Side-chain chemistry at an antibody interface with barrier-to-autointegration factor

A surface that mixes charged groups with small nonpolar residues poses a chemical problem: a binder must cover the nonpolar parts while compensating the polar groups it withdraws from water. Here that surface is a patch of helices and loops on barrier-to-autointegration factor from Littorina saxatilis, and the binder is an antibody Fv. All structures and outcomes below are a model's predictions, plausible but untested by experiment.

Target sequence: MSQSTSQSTTQKHTAFVGAPMTNQPVTAIPGIGKVLGNRLNENGYPDAPAVYGQYLKDGKDPVTFKADMKADCGANSKQQSDCHGAMKEWGDQHFH

Starting design: VH: EVQLVESGGGLVKPGGSLKLSCAASGFTVGKYYMSWVRQSPEKRLEWVATISRSGDGAYYPDSVKGRFTISRDNAKNTLYLQMSSLRSDDTAIYYCTREGLYPFSMDYWGQGTILTVSS VL: DIVVTQSPKFMSTSAGDRVSITCKARQDIFYFLNWYQQKPGQSPKLLIYRATNRYTGVPDRFTGSGSGTDFTLTISSVQSEDVADYFCQQGLIRPYTFGAGTKLELK

Modelled complex:
């Protein structure tokens, strides 16, 4: 394995929730890679704050949010869970 | 071409009921969050209902919760607002709106349908 | 509920003037602030979304600015067709709330 900057899902999650969300691309979100990210961009999500806004719009309800991610980028159940977990933990750490 | 056309408004006595319709064309209504927004005679805008794309989520402000029900018929590409226990302060122009570009803006509005609640 | 307070309520100006309308949210709404224009006898139309982005077909004399709690709509050179009511709206958390509106008139 290269010593390059490749991130695992756990490392991606930690990096995402530990940083400000402003100006972060959708692909910074756990579960969202290049393909899903392009689909999100095409469906009106230019950046990570747009996805977080959708999470809030869904009332922080995991079922509704996961359905919206499936609809808007085709996320599978694992990708939906990773994305939802990141939204929830980011909000928990940064909003009191 | 996106169009939203409301209908079903009219004069209703307090305590009455009325169902508004919104015929959508140029897009598939089930792919968008759809909303109703009303404008009072004083020109104040108030959001009154939203339905999620799946239909499982329906959301209302406290002012209408329990009295208004948003629904849709995807086969007819039509949005509805069932209103009951109407009060004089429900008098308004009711607009059907679409949330587009980005899930937090109402990018298309219909022409509106007028509800008057009066004795 | 996130209250948004819009000012001024009324504005009378001359064609060609630069005017600004402010909208203040009681709490941080990031960039989730929209502006709508409602010309006499018409329904509202989306003018600016996400605080700064002009909707399709909106002239570049309309500029949205701000983030967080303080937002401004600026018209750099008012035209006669800009006579309208203008509304801000926060779109972060339901209930979505609108400002009370600003009526723009020409002298």

Numbering is sequential along each chain. Binder residues carry the prefix VH or VL, and unprefixed residues belong to the target. Initially, VH Y33, VH R53 and VH E99 engage the charged K57, D58, D68 and D72, while VL loops reach P46, D47, P49, A50, G53, L56, K57 and F95. Each variant is made from, and compared with, the running best.

For the VL R94→K variant, the predicted verdict is a greatly improved binder. In CDR-L3, the arginine rests against K57 and hydrogen-bonds to its backbone. Lysine bonds to the backbones of both L56 and K57, suggesting that its compact ammonium group suits these carbonyls better. VL L92 and VL I93 also gain packing on F95, and VH F104 on A50. This variant becomes the running best.

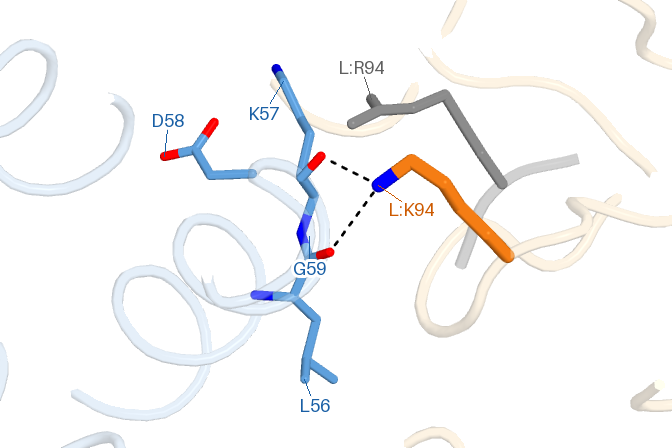
VL R94→K beside L56, K57, D58 and G59, with the old side chain gray, the new one orange and the target's residues blue. These views use one predicted model apiece and draw its polar contacts as dashes; the description keeps to bonds found in a majority of the models.

VH R53→S + VL F32→R gives a much worse predicted binder. The original CDR-H2 arginine forms salt bridges with D68 and D72, and the CDR-L1 phenylalanine covers P49 and G53. The variant has no reliable pose, so the cost of each mutation cannot be separated.

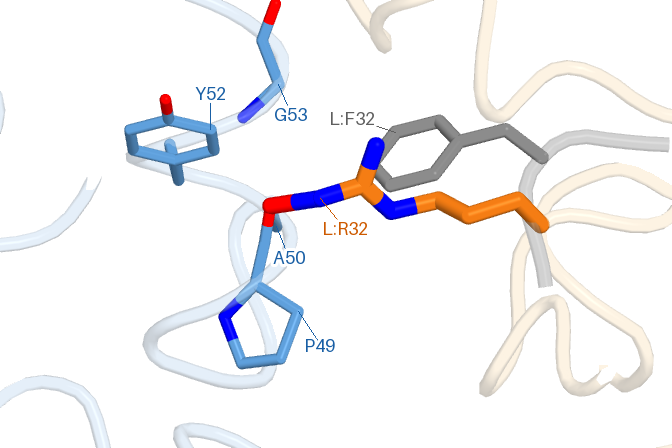
VL F32→R with P49, A50, Y52 and G53.

Following VL F32→Y, the modelled complex is far less stable, and its pose is again uncertain. An added hydroxyl alone is therefore damaging. The nonpolar surface at P49 and G53 probably has little tolerance for a longer, polar-tipped side chain, which would also count against arginine.

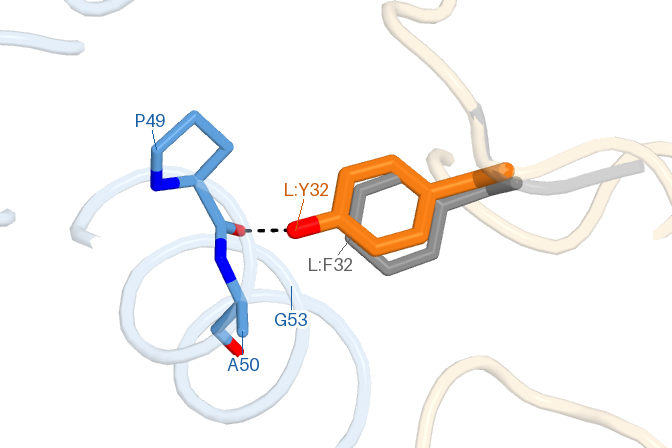
VL F32→Y with P49, A50 and G53.

VL Y31→F is predicted to be strongly unfavorable. This CDR-L1 tyrosine packs against D47 and P49 and hydrogen-bonds to D47 and the A50 backbone. Phenylalanine cannot make those bonds and lies against M21 and P49 in a shifted pose. The hydroxyl appears to be an anchor.

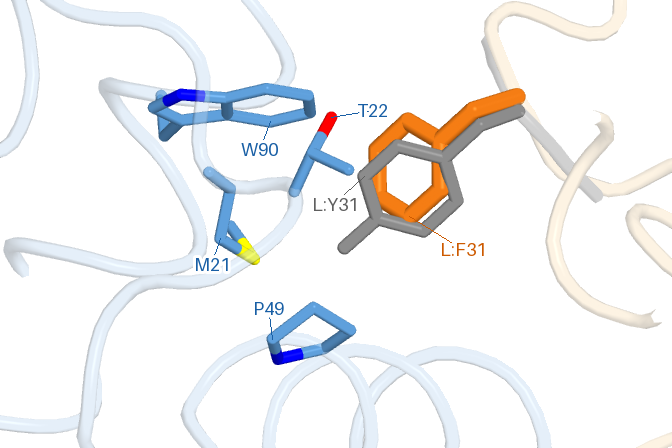
VL Y31→F with M21, T22, P49 and W90, the old binder superimposed on the new pose.

The computed verdict on VH Y33→P is a severely impaired binder. The CDR-H1 tyrosine lies against K57 and D68 and hydrogen-bonds to D58 and D68. Proline, short and without a donor, only grazes K57, and VH R53 loses its packing on D68.

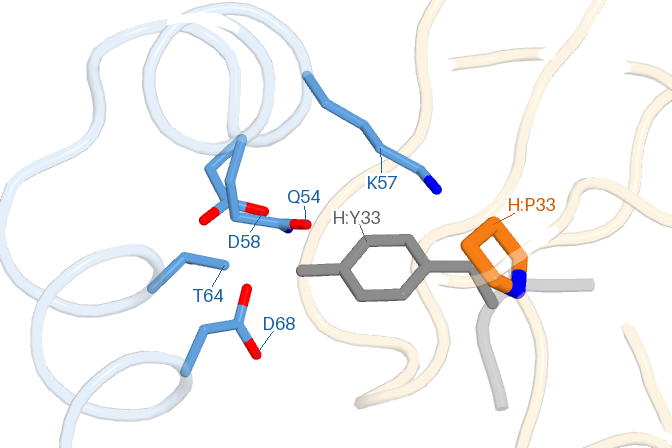
VH Y33→P with Q54, K57, D58, T64 and D68.

VH Y33→H yields a much worse binder in the model. Histidine preserves the packing on K57 but bonds to neither aspartate. Both substitutions suggest that this position needs tyrosine's reach to deliver a donor to the carboxylates.

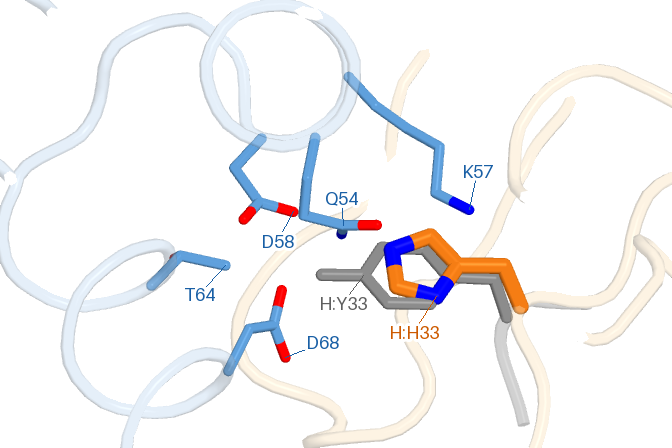
VH Y33→H with Q54, K57, D58, T64 and D68.

Following VH L101→H, the complex is predicted to be about equally stable. The CDR-H3 leucine merely brushes G44, whereas histidine hydrogen-bonds to the E42 backbone and rests on N43. These peripheral contacts may only replace interactions with water. The running best keeps leucine.

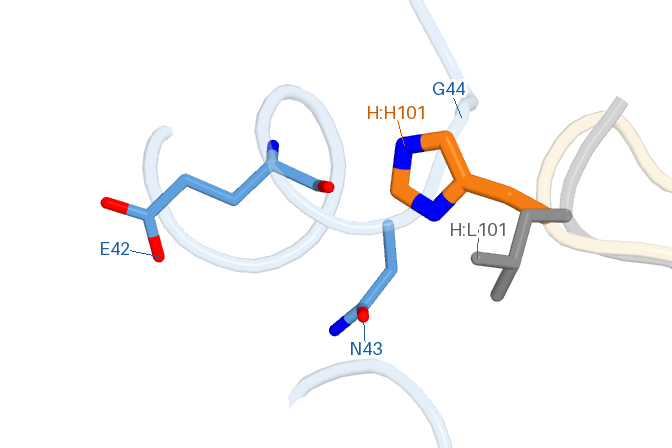
VH L101→H with E42, N43 and G44.

VL L92→Y is computed to be highly unfavorable. Tyrosine retains the leucine's contacts with L56 and F95 and adds Y52, but VH R53 loses packing on D68, and VH F104 on A50 and Q54. The larger ring plausibly disturbs the seating of the whole Fv.

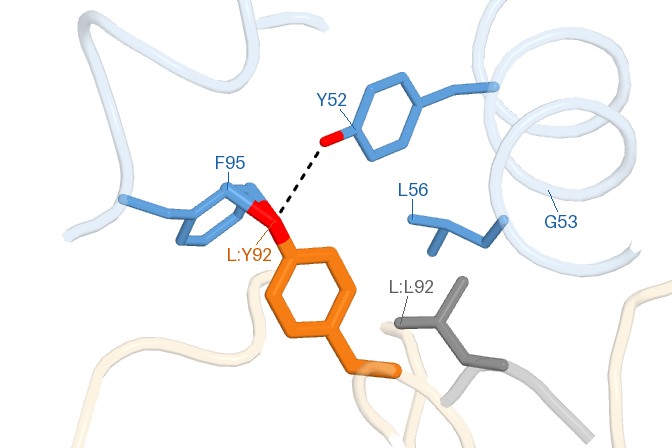
VL L92→Y with Y52, G53, L56 and F95.

For VH S52→E, the predicted verdict is an impaired binder, though the loss is more moderate. The CDR-H2 serine skims T64, and glutamate skims both T64 and D58. Bringing a carboxylate toward an aspartate is probably repulsive.

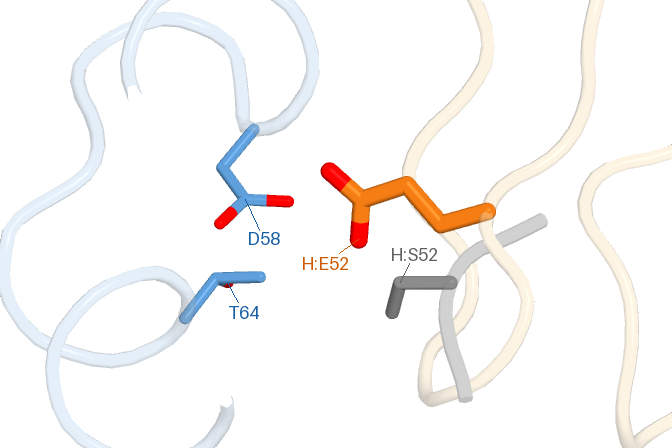
VH S52→E with D58 and T64.

VH Y102→G produces a better predicted binder. This CDR-H3 tyrosine packs on P46 and A50 in the starting design but has no persistent contact in the running best. Glycine only brushes G44, and VH R53 and VH F104 lose some packing, so contacts do not explain the gain. Greater backbone freedom is one possibility. The mutation is carried forward.

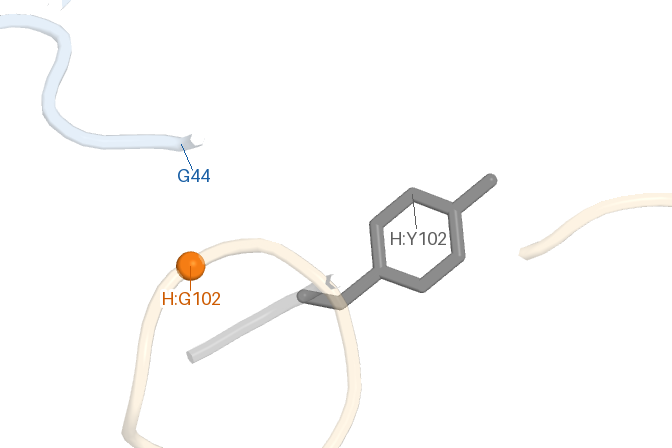
VH Y102→G with G44.

Following VL R50→M + VL K94→D, the modelled complex is much less stable, with no dependable pose. The CDR-L2 arginine originally rests on P46, and the lysine bonds to the L56 and K57 backbones. Aspartate cannot donate to those carbonyls, a likely liability, although neither mutation is isolated.

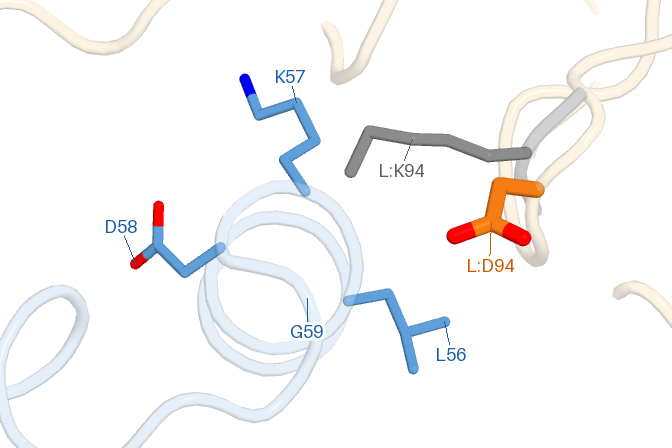
VL K94→D with L56, K57, D58 and G59.

VL R50→M + VL L92→I is also predicted to be very unfavorable. Methionine loses the hold on P46. Isoleucine still meets L56 and F95, but VL I93 leaves F95 and VL K94 loses its bond to L56. Branching near the backbone may distort CDR-L3, but the lost arginine could equally be responsible.

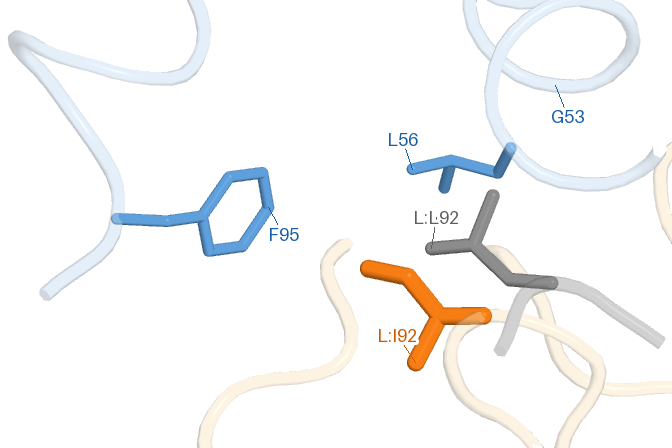
VL L92→I with G53, L56 and F95.

The modelled verdict on VL Y96→K is a badly impaired binder. The CDR-L3 tyrosine lightly touches K57, while lysine makes no lasting contact, and both VL L92 and VL I93 release F95. The ring may support the loop, and a positive charge near K57 may add repulsion.

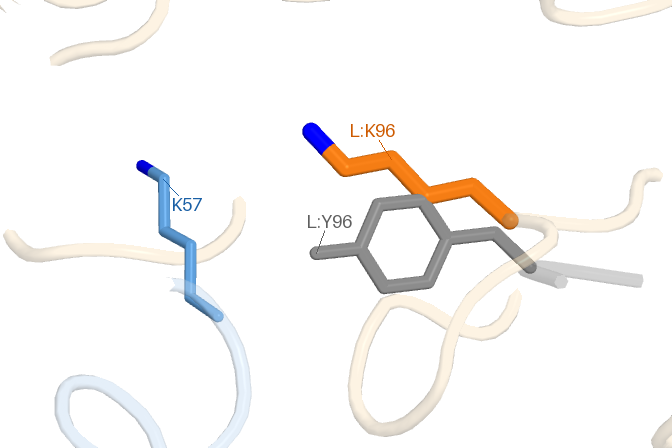
VL Y96→K with K57.

VL Y31→F, now made in the current running best, gives a far worse predicted binder. Phenylalanine keeps P49 but forfeits the hydrogen bonds to D47 and A50. A new salt bridge from VL R50 to D47 does not compensate, reinforcing the case for the hydroxyl.

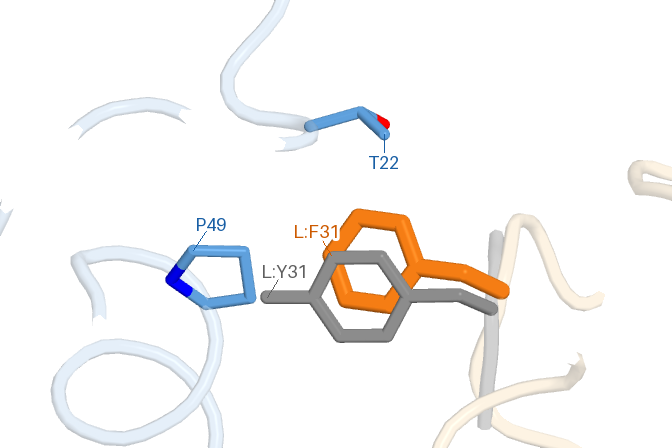
VL Y31→F with T22 and P49, the old binder superimposed on the new pose.

Following VH P103→S, predicted stability is essentially unchanged. The CDR-H3 proline makes glancing contacts with G44, Y45, A50, Q54 and K57, and serine makes no steady ones. Those contacts may be worth little, or offset by new packing of VH F104 on A50 and VL F30 on F95. Proline is retained.

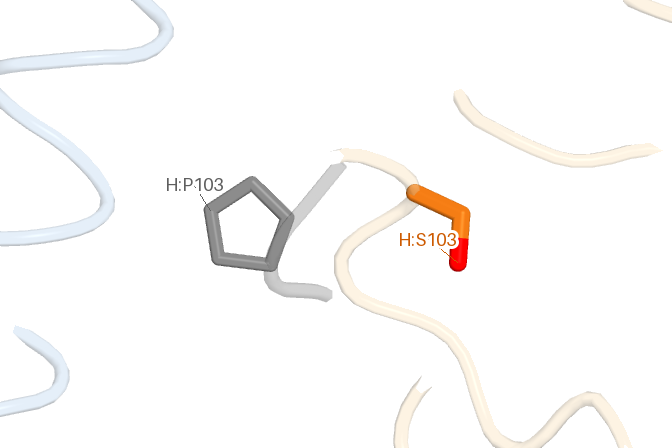
VH P103→S, the old binder superimposed on the new pose, with no target residue near enough to be drawn.

VH V29→F + VH E99→D is predicted to be favorable. Neither residue at VH 29, in CDR-H1, steadily contacts the target. In CDR-H3, shortening glutamate to aspartate reduces a salt bridge with K57 to a light touch, while the VH G102 backbone gains a hydrogen bond to K57 and VL F32 gains packing on A50. The shorter acid may let the loop close around K57, but neither mutation can be credited alone. Both are kept.

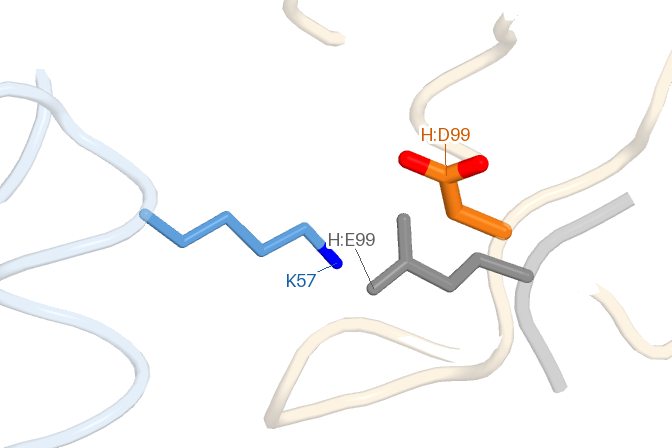
VH E99→D with K57.

The best design overall thus carries VH V29→F + VH E99→D + VH Y102→G + VL R94→K. It is predicted to bind far better than the starting design, with a confidently modelled interface.

Final design: VH: EVQLVESGGGLVKPGGSLKLSCAASGFTFGKYYMSWVRQSPEKRLEWVATISRSGDGAYYPDSVKGRFTISRDNAKNTLYLQMSSLRSDDTAIYYCTRDGLGPFSMDYWGQGTILTVSS VL: DIVVTQSPKFMSTSAGDRVSITCKARQDIFYFLNWYQQKPGQSPKLLIYRATNRYTGVPDRFTGSGSGTDFTLTISSVQSEDVADYFCQQGLIKPYTFGAGTKLELK

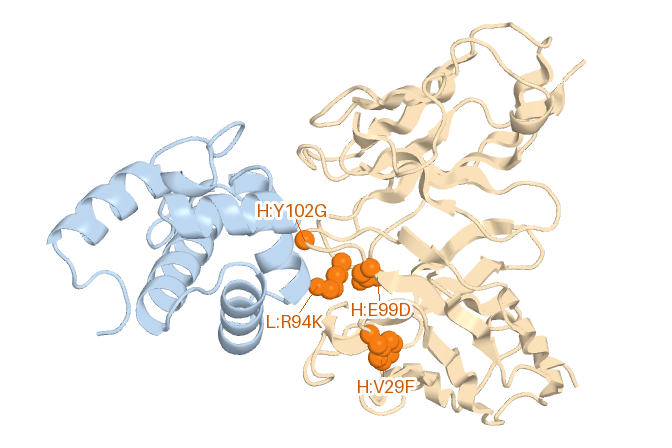
The final complex, with the target pale blue, the binder pale orange and side chains that differ from the start as orange spheres.

The predictions favor a binder that surrounds K57 and satisfies the polar groups on either side. Lysine at VL 94 bonds to the L56 and K57 backbones, while the backbones of VH G100 and VH G102 bond to K57. Tyrosine is preferred at VH 33, for D58 and D68, and at VL 31, for D47 and A50. Between these anchors, the model favors phenylalanine at VL 32 over P49, A50 and G53, and leucine at VL 92 against L56 and F95. VH R53, paired with D68 and D72, and VL R50, on P46, are prudent to keep, although neither is tested alone. VH 101 and VH 103 appear more tolerant. The predictions argue against removing the anchoring hydroxyls, adding polarity at VL 32 or bulk at VL 92, and placing like charges near the target's own, as with glutamate at VH 52 or lysine at VL 96.